# A minibinder on a helical face of an Arsenicicoccus transglycosylase SLT domain-containing protein

The surface covered by the binder was a largely helical patch of a transglycosylase SLT domain-containing protein from Arsenicicoccus. One side presented a tryptophan among alanines, an asparagine and an arginine. The other offered a leucine and a proline bordered by threonines and glutamines.

Target sequence: MKTRLRALIEQVAAEHGVDRRLALAVGLQESGWRQDVTSHVGARGAMQVMPANARWASALAGRRLDLGDARDNVTAGVVILKQLQATAGSEDAAIGAYYQGLPSVTQRGMYRETRRYVASVKAHRSRM

Starting binder, 84 residues: SISKKDKKKLEKLLKRLEKAHEGKLKGEGEEGGEEFKMSKEEVELLKKLVKEAPNDLDVVVVLYLIANVMEPSPEVDEIFSLIQ

A model of the two together, with the target as the first chain:
Amino acid sequence: MKTRLRALIEQVAAEHGVDRRLALAVGLQESGWRQDVTSHVGARGAMQVMPANARWASALAGRRLDLGDARDNVTAGVVILKQLQATAGSEDAAIGAYYQGLPSVTQRGMYRETRRYVASVKAHRSRM
Amino acid sequence: SISKKDKKKLEKLLKRLEKAHEGKLKGEGEEGGEEFKMSKEEVELLKKLVKEAPNDLDVVVVLYLIANVMEPSPEVDEIFSLIQ
Repeated sequence: MKTRLRALIEQVAAEHGVDRRLALAVGLQESGWRQDVTSHVGARGAMQVMPANARWASALAGRRLDLGDARDNVTAGVVILKQLQATAGSEDAAIGAYYQGLPSVTQRGMYRETRRYVASVKAHRSRM
Repeated sequence: SISKKDKKKLEKLLKRLEKAHEGKLKGEGEEGGEEFKMSKEEVELLKKLVKEAPNDLDVVVVLYLIANVMEPSPEVDEIFSLIQ
């Protein structure tokens, strides 16, 4: 249910010191706050975390994360976002890297579609 | 900040990882040859840099790529334990 996922995202964001509105905005953009979503390229759950990034997210969280579990999925997205904010040099770049991947943004800059994703997340955030 | 010598070593490791990652995405590099390995010097460099510059862009990208490219191992687990 959307209310439970929204509350979970807020709770996990607060636990990790990530701006709750930003985490909610990313979750809205990615899944509409639903855990039962898998994209055609395999992104999983509320925060649409790729399975290839589960190991990295687990390392950031300091524990193993199961992307099929709602709390773990949200935790994975939040800790990834936290690391991107600390590294990327700007909030736009952090949001862009969430979509496009950190190596790709670093090597190639943000694509046009990535910039649209960033604008959309920021618009969501401004309404929260 | 990272010394010039350490930065140069990190950039070499980054390039090796980027090549392995691109090969893995294309499905080329994993039959037989299977595993990317770091030298002892590279492992010690990362342990040092994770502590010294945990948010350095190149350090973070290397850690991301290690998680995606390398199989679990005691050395990788030790490096990841230092992130916290």

The binder's third helix laid Leu57, Val60, Val61, Tyr64 and Ala67 across this patch, while neighbouring loops and the fourth helix reached its edges. All structures and binding changes described here were computed, reflecting how a predictive model rated each variant's interface, and none was measured.

## V60I/Q84D

The first design, V60I/Q84D, scored far below the start. Binder Val60 had nestled against target Gln83, Thr87 and Leu102, and the terminal Gln84 had hydrogen-bonded to the backbone of target Leu60. The variant could not be placed reliably, so either extra bulk or a shorter, charged terminal residue could have been responsible.

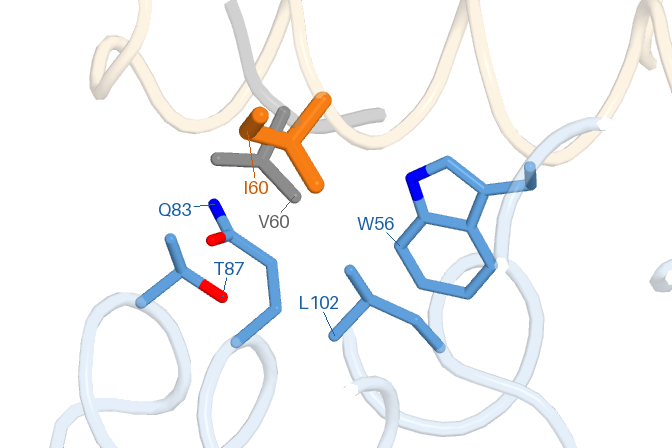
V60I, with the old side chain gray, the new one orange, and target Trp56, Gln83, Thr87 and Leu102 blue. These views use one predicted model apiece and draw its polar contacts as dashes; only those that persist from model to model count as bonds in the text.

## V50I

With V50I, the modelled interface improved, and the mutation was carried forward. Neither valine nor isoleucine at this second-helix position made lasting contact with the target. The contacts did not explain the gain, although better packing within the binder was conceivable.

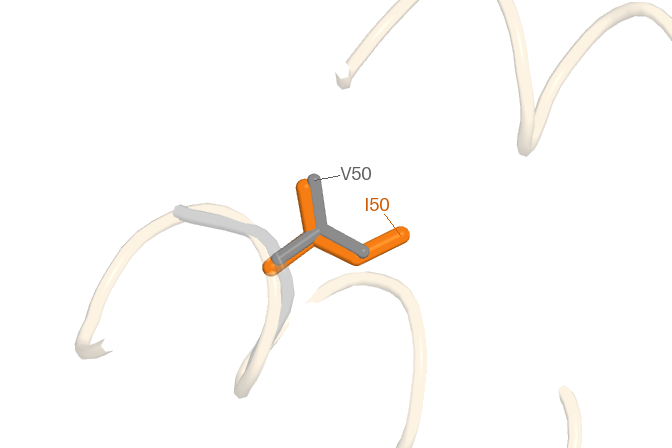
V50I, with no target residue near enough to be drawn.

## N55Q/F80L

N55Q/F80L was predicted to weaken binding greatly relative to the best design so far. The binder's loop residue Asn55 had formed hydrogen bonds with target Gln83 and Thr87, while Phe80, in the fourth helix, had rested on target Ala59. No dependable complex emerged to show which change mattered.

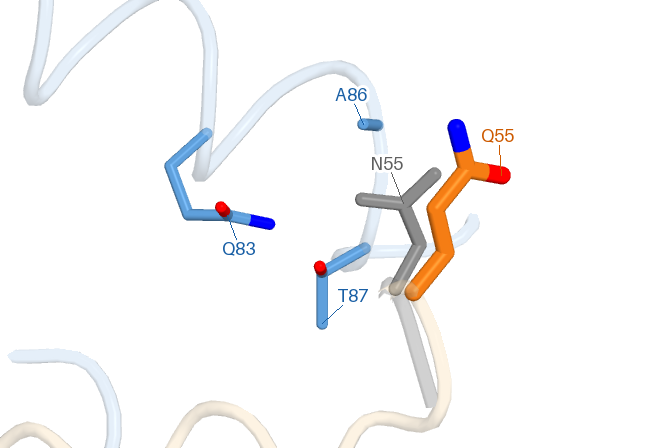
N55Q laid onto the earlier pose, beside target Gln83, Ala86 and Thr87.

## L14Y/Y64W

L14Y/Y64W outperformed the best design so far in silico, and both mutations joined V50I. Binder position 14, in the first helix, had no steady target partner before or after. Binder Trp64 kept the tyrosine's hydrogen bond to target Asn53 and its contact with Trp56, but left Pro103.

Binder Val60 and Leu63 now also met target Trp56, although binder Glu18 and Asn55 lost their earlier hydrogen bonds. A fuller nonpolar cluster around the target's indole ring plausibly outweighed those losses, but neither mutation was tested alone.

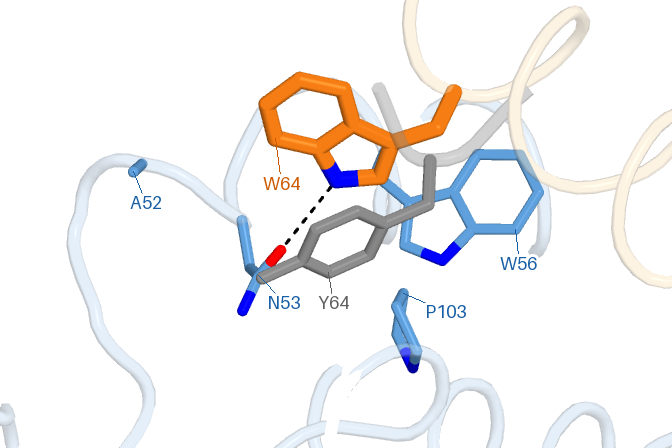
Y64W among target Ala52, Asn53, Trp56 and Pro103.

## K24W/N55L

The modelled interface deteriorated sharply with K24W/N55L. Replacing Lys24 in the binder's first helix removed a positive charge near target Arg55, but the tryptophan found no partner. Binder Leu55 still lay against target Ala86, without the hydrogen bond that Asn55 had by then formed to its backbone. That loss may have contributed.

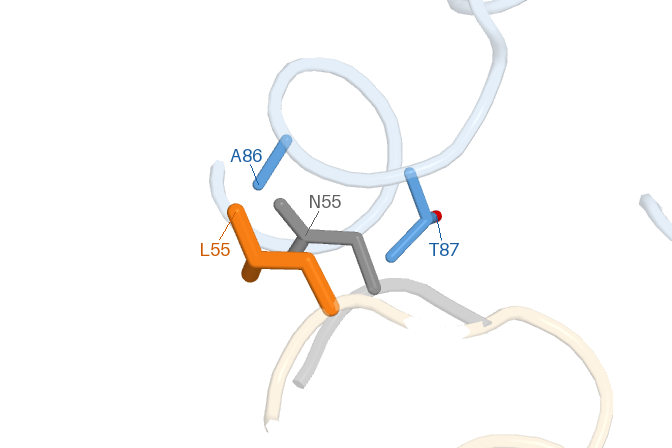
N55L beside target Ala86 and Thr87.

## W64P/F80W

W64P/F80W scored far below the best design so far, with no trustworthy binding arrangement. Proline removed the binder ring that engaged target Asn53 and Trp56, and probably disturbed the third helix because it lacks a backbone amide hydrogen. A larger ring facing target Ala59 may have added to the cost.

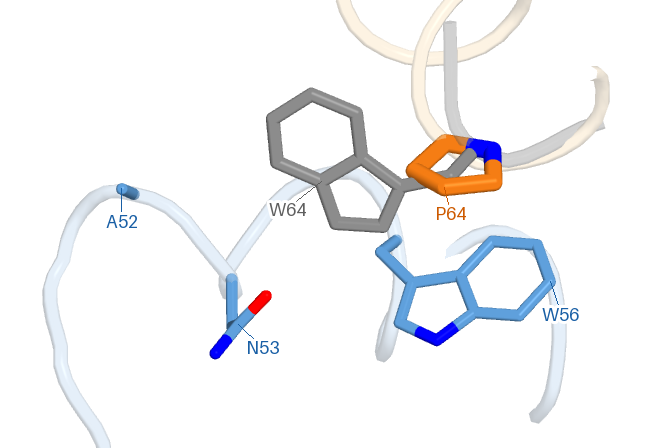
W64P superimposed on the earlier pose, near target Ala52, Asn53 and Trp56.

## L57A/I83K

A large weakening of binding was predicted for L57A/I83K. Binder Leu57 had covered target Leu102, Pro103 and Thr106, and Ile83 in the fourth helix had grazed target Trp56 and Leu60. The variant's placement was uncertain. Shrinking one hydrophobic side chain and putting charge near nonpolar surface were both plausible liabilities.

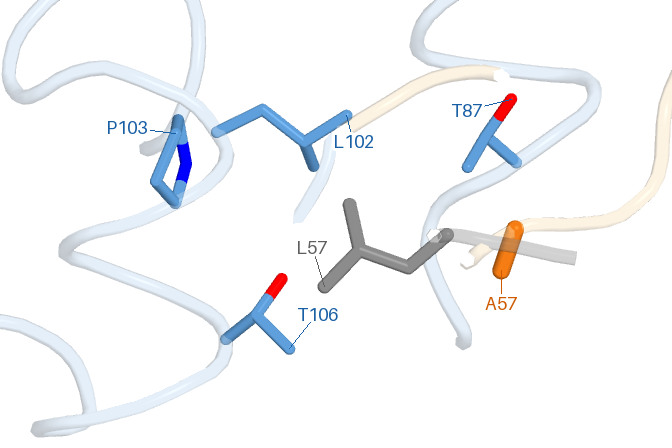
L57A facing target Thr87, Leu102, Pro103 and Thr106.

## E35N

E35N left the modelled interface essentially unchanged and was not kept. This binder loop position had no persistent contact with the target as either an acid or an amide, consistent with its charge mattering little.

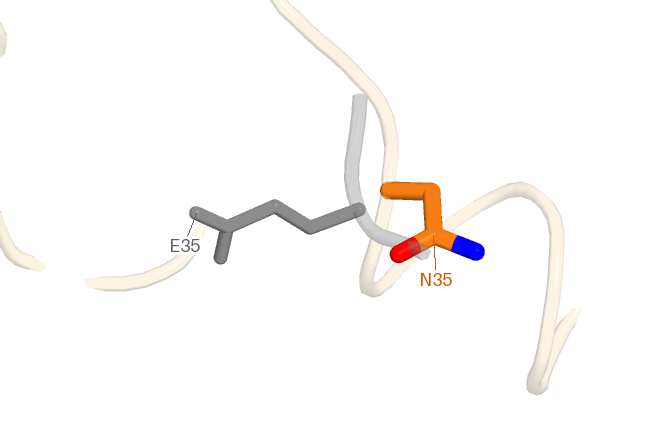
E35N, with no target residue within drawing range.

## N55I/F80I

In silico, N55I/F80I underperformed the best design so far. Binder Ile55 gave up the hydrogen bond to target Ala86 and merely brushed target Gln83 and Thr87. Binder Ile80 still met target Ala59, but binder Gln84 lost its bond to that residue's backbone. Poorer polar anchoring at both edges offered a possible explanation.

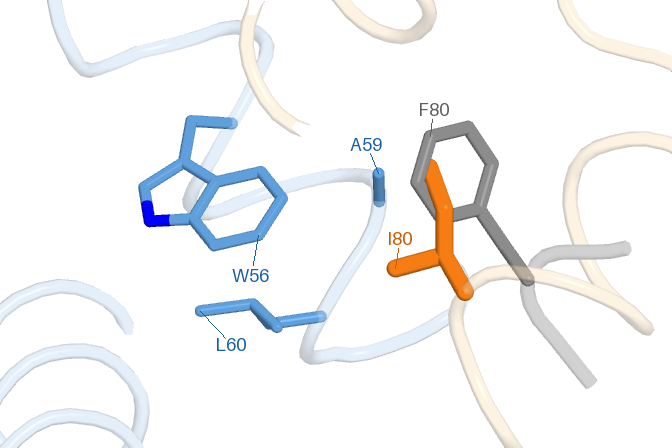
F80I next to target Trp56, Ala59 and Leu60.

## A67Y

A67Y alone made the modelled interface deteriorate severely. Binder Ala67 had sat directly against target Trp56, and the tyrosine variant yielded no convincing complex. The likely reason was steric, since a space that suits a methyl group may not admit a phenol ring.

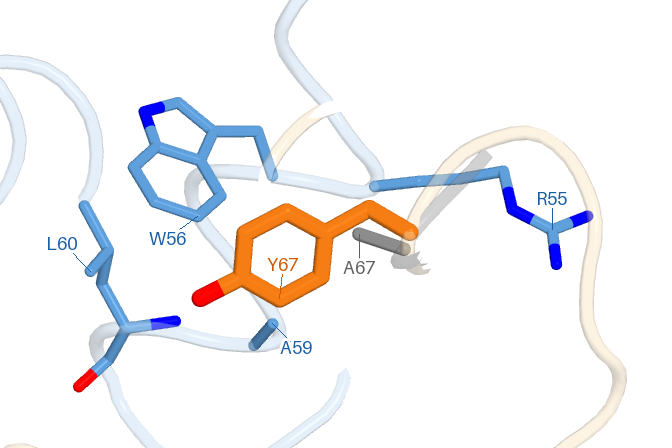
A67Y laid onto the earlier pose, with target Arg55, Trp56, Ala59 and Leu60.

## E71V/F80M

The pair E71V/F80M scored far below the best design so far. Binder loop position 71 still skimmed target Arg55, now without a complementary charge, and binder Met80 remained on target Ala59. Binder Tyr14 and Glu18 gained hydrogen bonds to target Gln107, while Asn55 lost its packing against target Ala86 and Gln84 its bond to target Ala59. The new contacts apparently did not compensate.

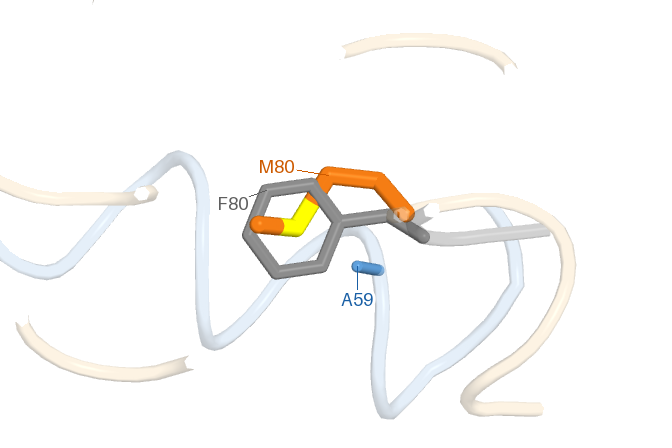
F80M beside target Ala59, with the old binder laid onto the new pose.

## A67V/Q84Y

A67V/Q84Y was predicted to weaken binding substantially. Binder Val67 still touched target Trp56, while binder Tyr84 exchanged a hydrogen bond for contact with target Ala59, Leu60 and Gly62. The binder shifted, gaining polar links to target Gln107 and Arg108 but losing the bond between its Trp64 and target Asn53. Extra bulk at either site could have displaced it.

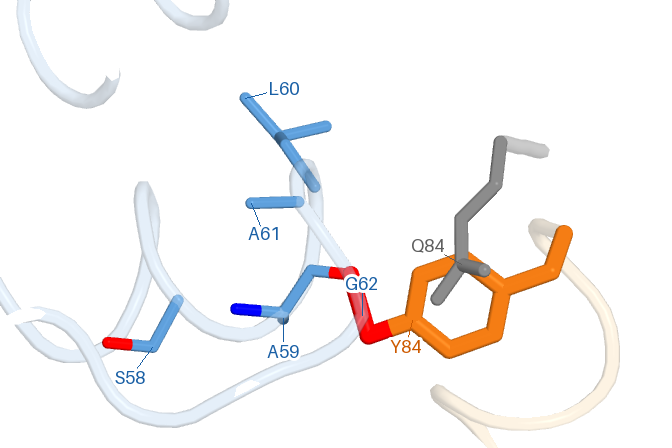
Q84Y alongside the target stretch from Ser58 to Gly62.

## Q84M

On its own, Q84M underperformed the best design so far by a wide margin in silico. The methionine leaned on target Gly62 but could not replace the glutamine's hydrogen bond to the backbone of target Ala59. This suggested that the terminal amide mattered, in keeping with the designs carrying aspartate or tyrosine there.

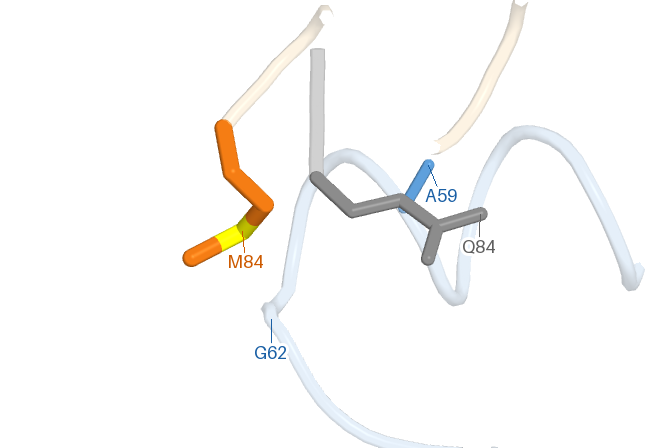
Q84M near target Ala59 and Gly62, with the old binder superimposed on the new pose.

## P54L

P54L scored about level with the best design so far and was not retained. Proline in this binder loop only just reached target Gln83, and leucine added a glancing contact with target Thr87. Binder Val60 gained packing against Thr87 as binder Asn55 lost it against Ala86, apparently an even exchange.

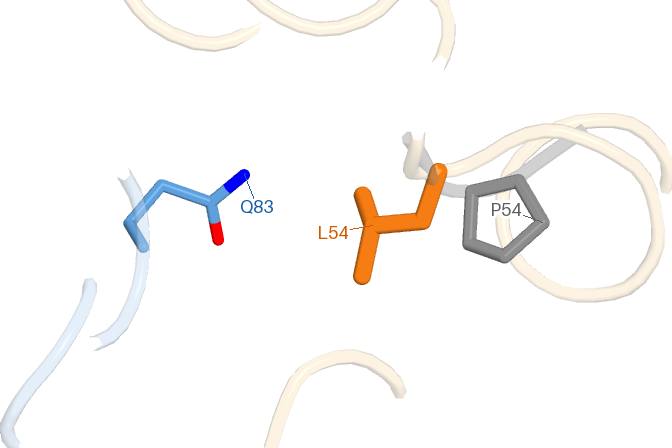
P54L beside target Gln83.

## L63D

With L63D, the modelled interface deteriorated drastically, and the binder found no well-defined position. Its Leu63, in the third helix, had lain against target Trp56. Aspartate probably removed that hydrophobic contact and imposed the cost of stripping water from a carboxylate.

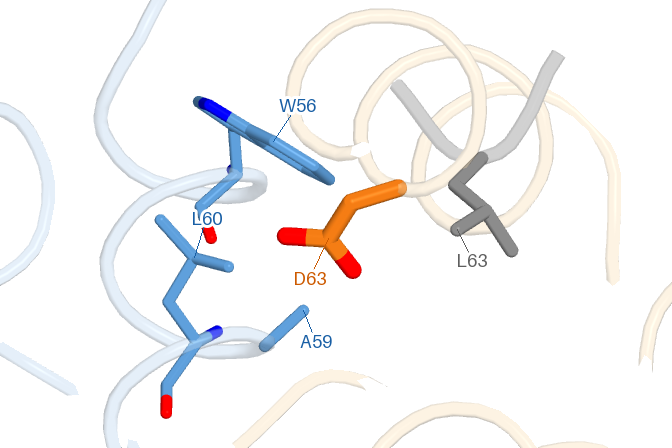
L63D laid onto the earlier pose, facing target Trp56, Ala59 and Leu60.

## L57F

Predicted binding held about steady with L57F, which was not carried forward. Phenylalanine covered target Leu102, Pro103 and Thr106 just as leucine had, and binder Asn55 regained a backbone hydrogen bond to target Thr87. This patch seemed to accept either large nonpolar side chain.

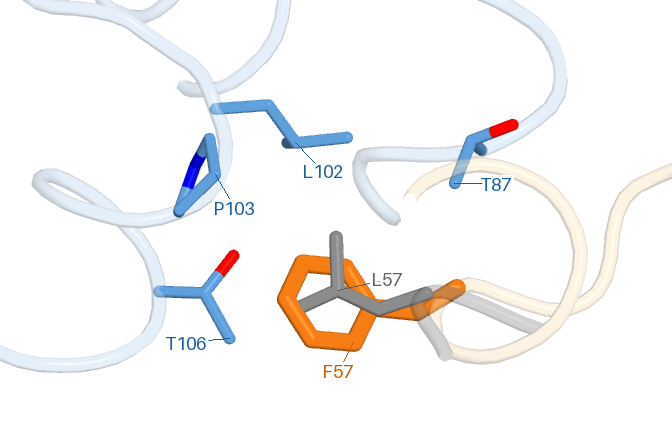
L57F against target Thr87, Leu102, Pro103 and Thr106.

## L57D/E71S

L57D/E71S fell far below the best design so far in silico and gave no reliable complex. Aspartate brought charge to a binder position facing target Leu102 and Pro103, while serine removed an acid near target Arg55. The result fitted a need for hydrophobic bulk at binder position 57 without isolating it.

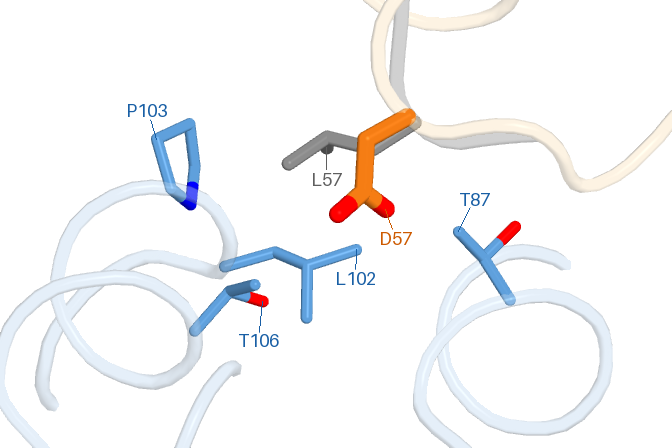
L57D superimposed on the earlier pose, with target Thr87, Leu102, Pro103 and Thr106.

## H21Y/P72D

H21Y/P72D was predicted to strengthen binding over the best design so far, and both mutations were kept. Neither original residue had steadily engaged the target. Tyr21, in the binder's first helix, lightly touched target Ala52, while the loop residue Asp72 formed salt bridges with target Arg55 and Arg64.

Binder Asn55 and Asn68 also gained hydrogen bonds to target Thr87 and Ala52, respectively, and binder Ile83 settled against target Trp56. Charge pairing was the most evident explanation, although the two mutations were not separated.

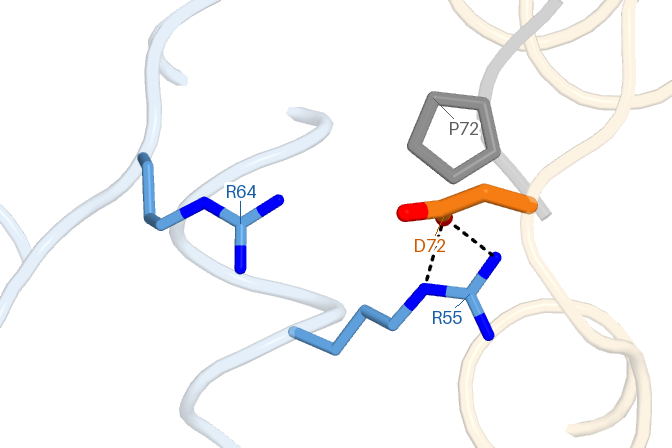
P72D with target Arg55 and Arg64.

## L14Y/H21Y/V50I/Y64W/P72D

The best design overall combined these mutations. It scored far above the start, and its interface was predicted with confidence.

Final binder sequence: SISKKDKKKLEKLYKRLEKAYEGKLKGEGEEGGEEFKMSKEEVELLKKLIKEAPNDLDVVVVLWLIANVMEDSPEVDEIFSLIQ

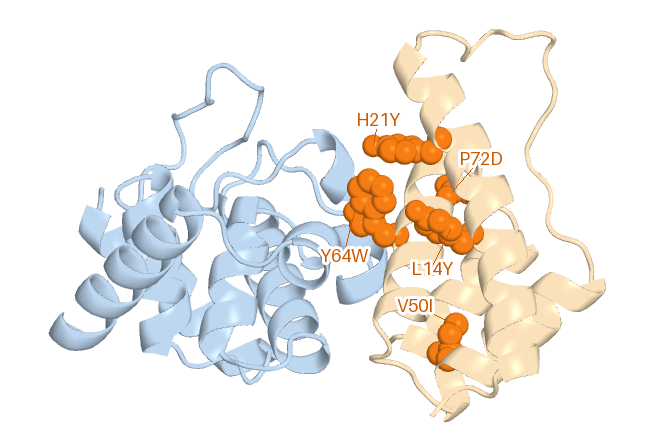
The whole final complex, with the target pale blue, the binder pale orange and the side chains that differ from the start as orange spheres.

## What this target wants from a binder

The predictions favored a nonpolar cluster around target Trp56, supplied by binder Val60, Leu63, Trp64, Ala67 and Ile83. Position 63 appeared to need a hydrophobic side chain and position 67 a small one, while position 64 suited an aromatic ring able to hydrogen-bond to target Asn53. At binder position 57, leucine or phenylalanine covered the patch around target Leu102.

At the rim, the favored design paired binder Asp72 with target Arg55 and Arg64, and kept binder Asn55 by target Ala86 and Thr87 and binder Phe80 on target Ala59. Those preferences came only from paired mutations. A single mutation supported keeping binder Gln84, although its hydrogen bond was not among the final contacts.

The predictions disfavored charge on the hydrophobic face, proline within the contact helix, bulk at binder position 67 and replacement of the amides at binder positions 55 and 84, even when new contacts appeared elsewhere.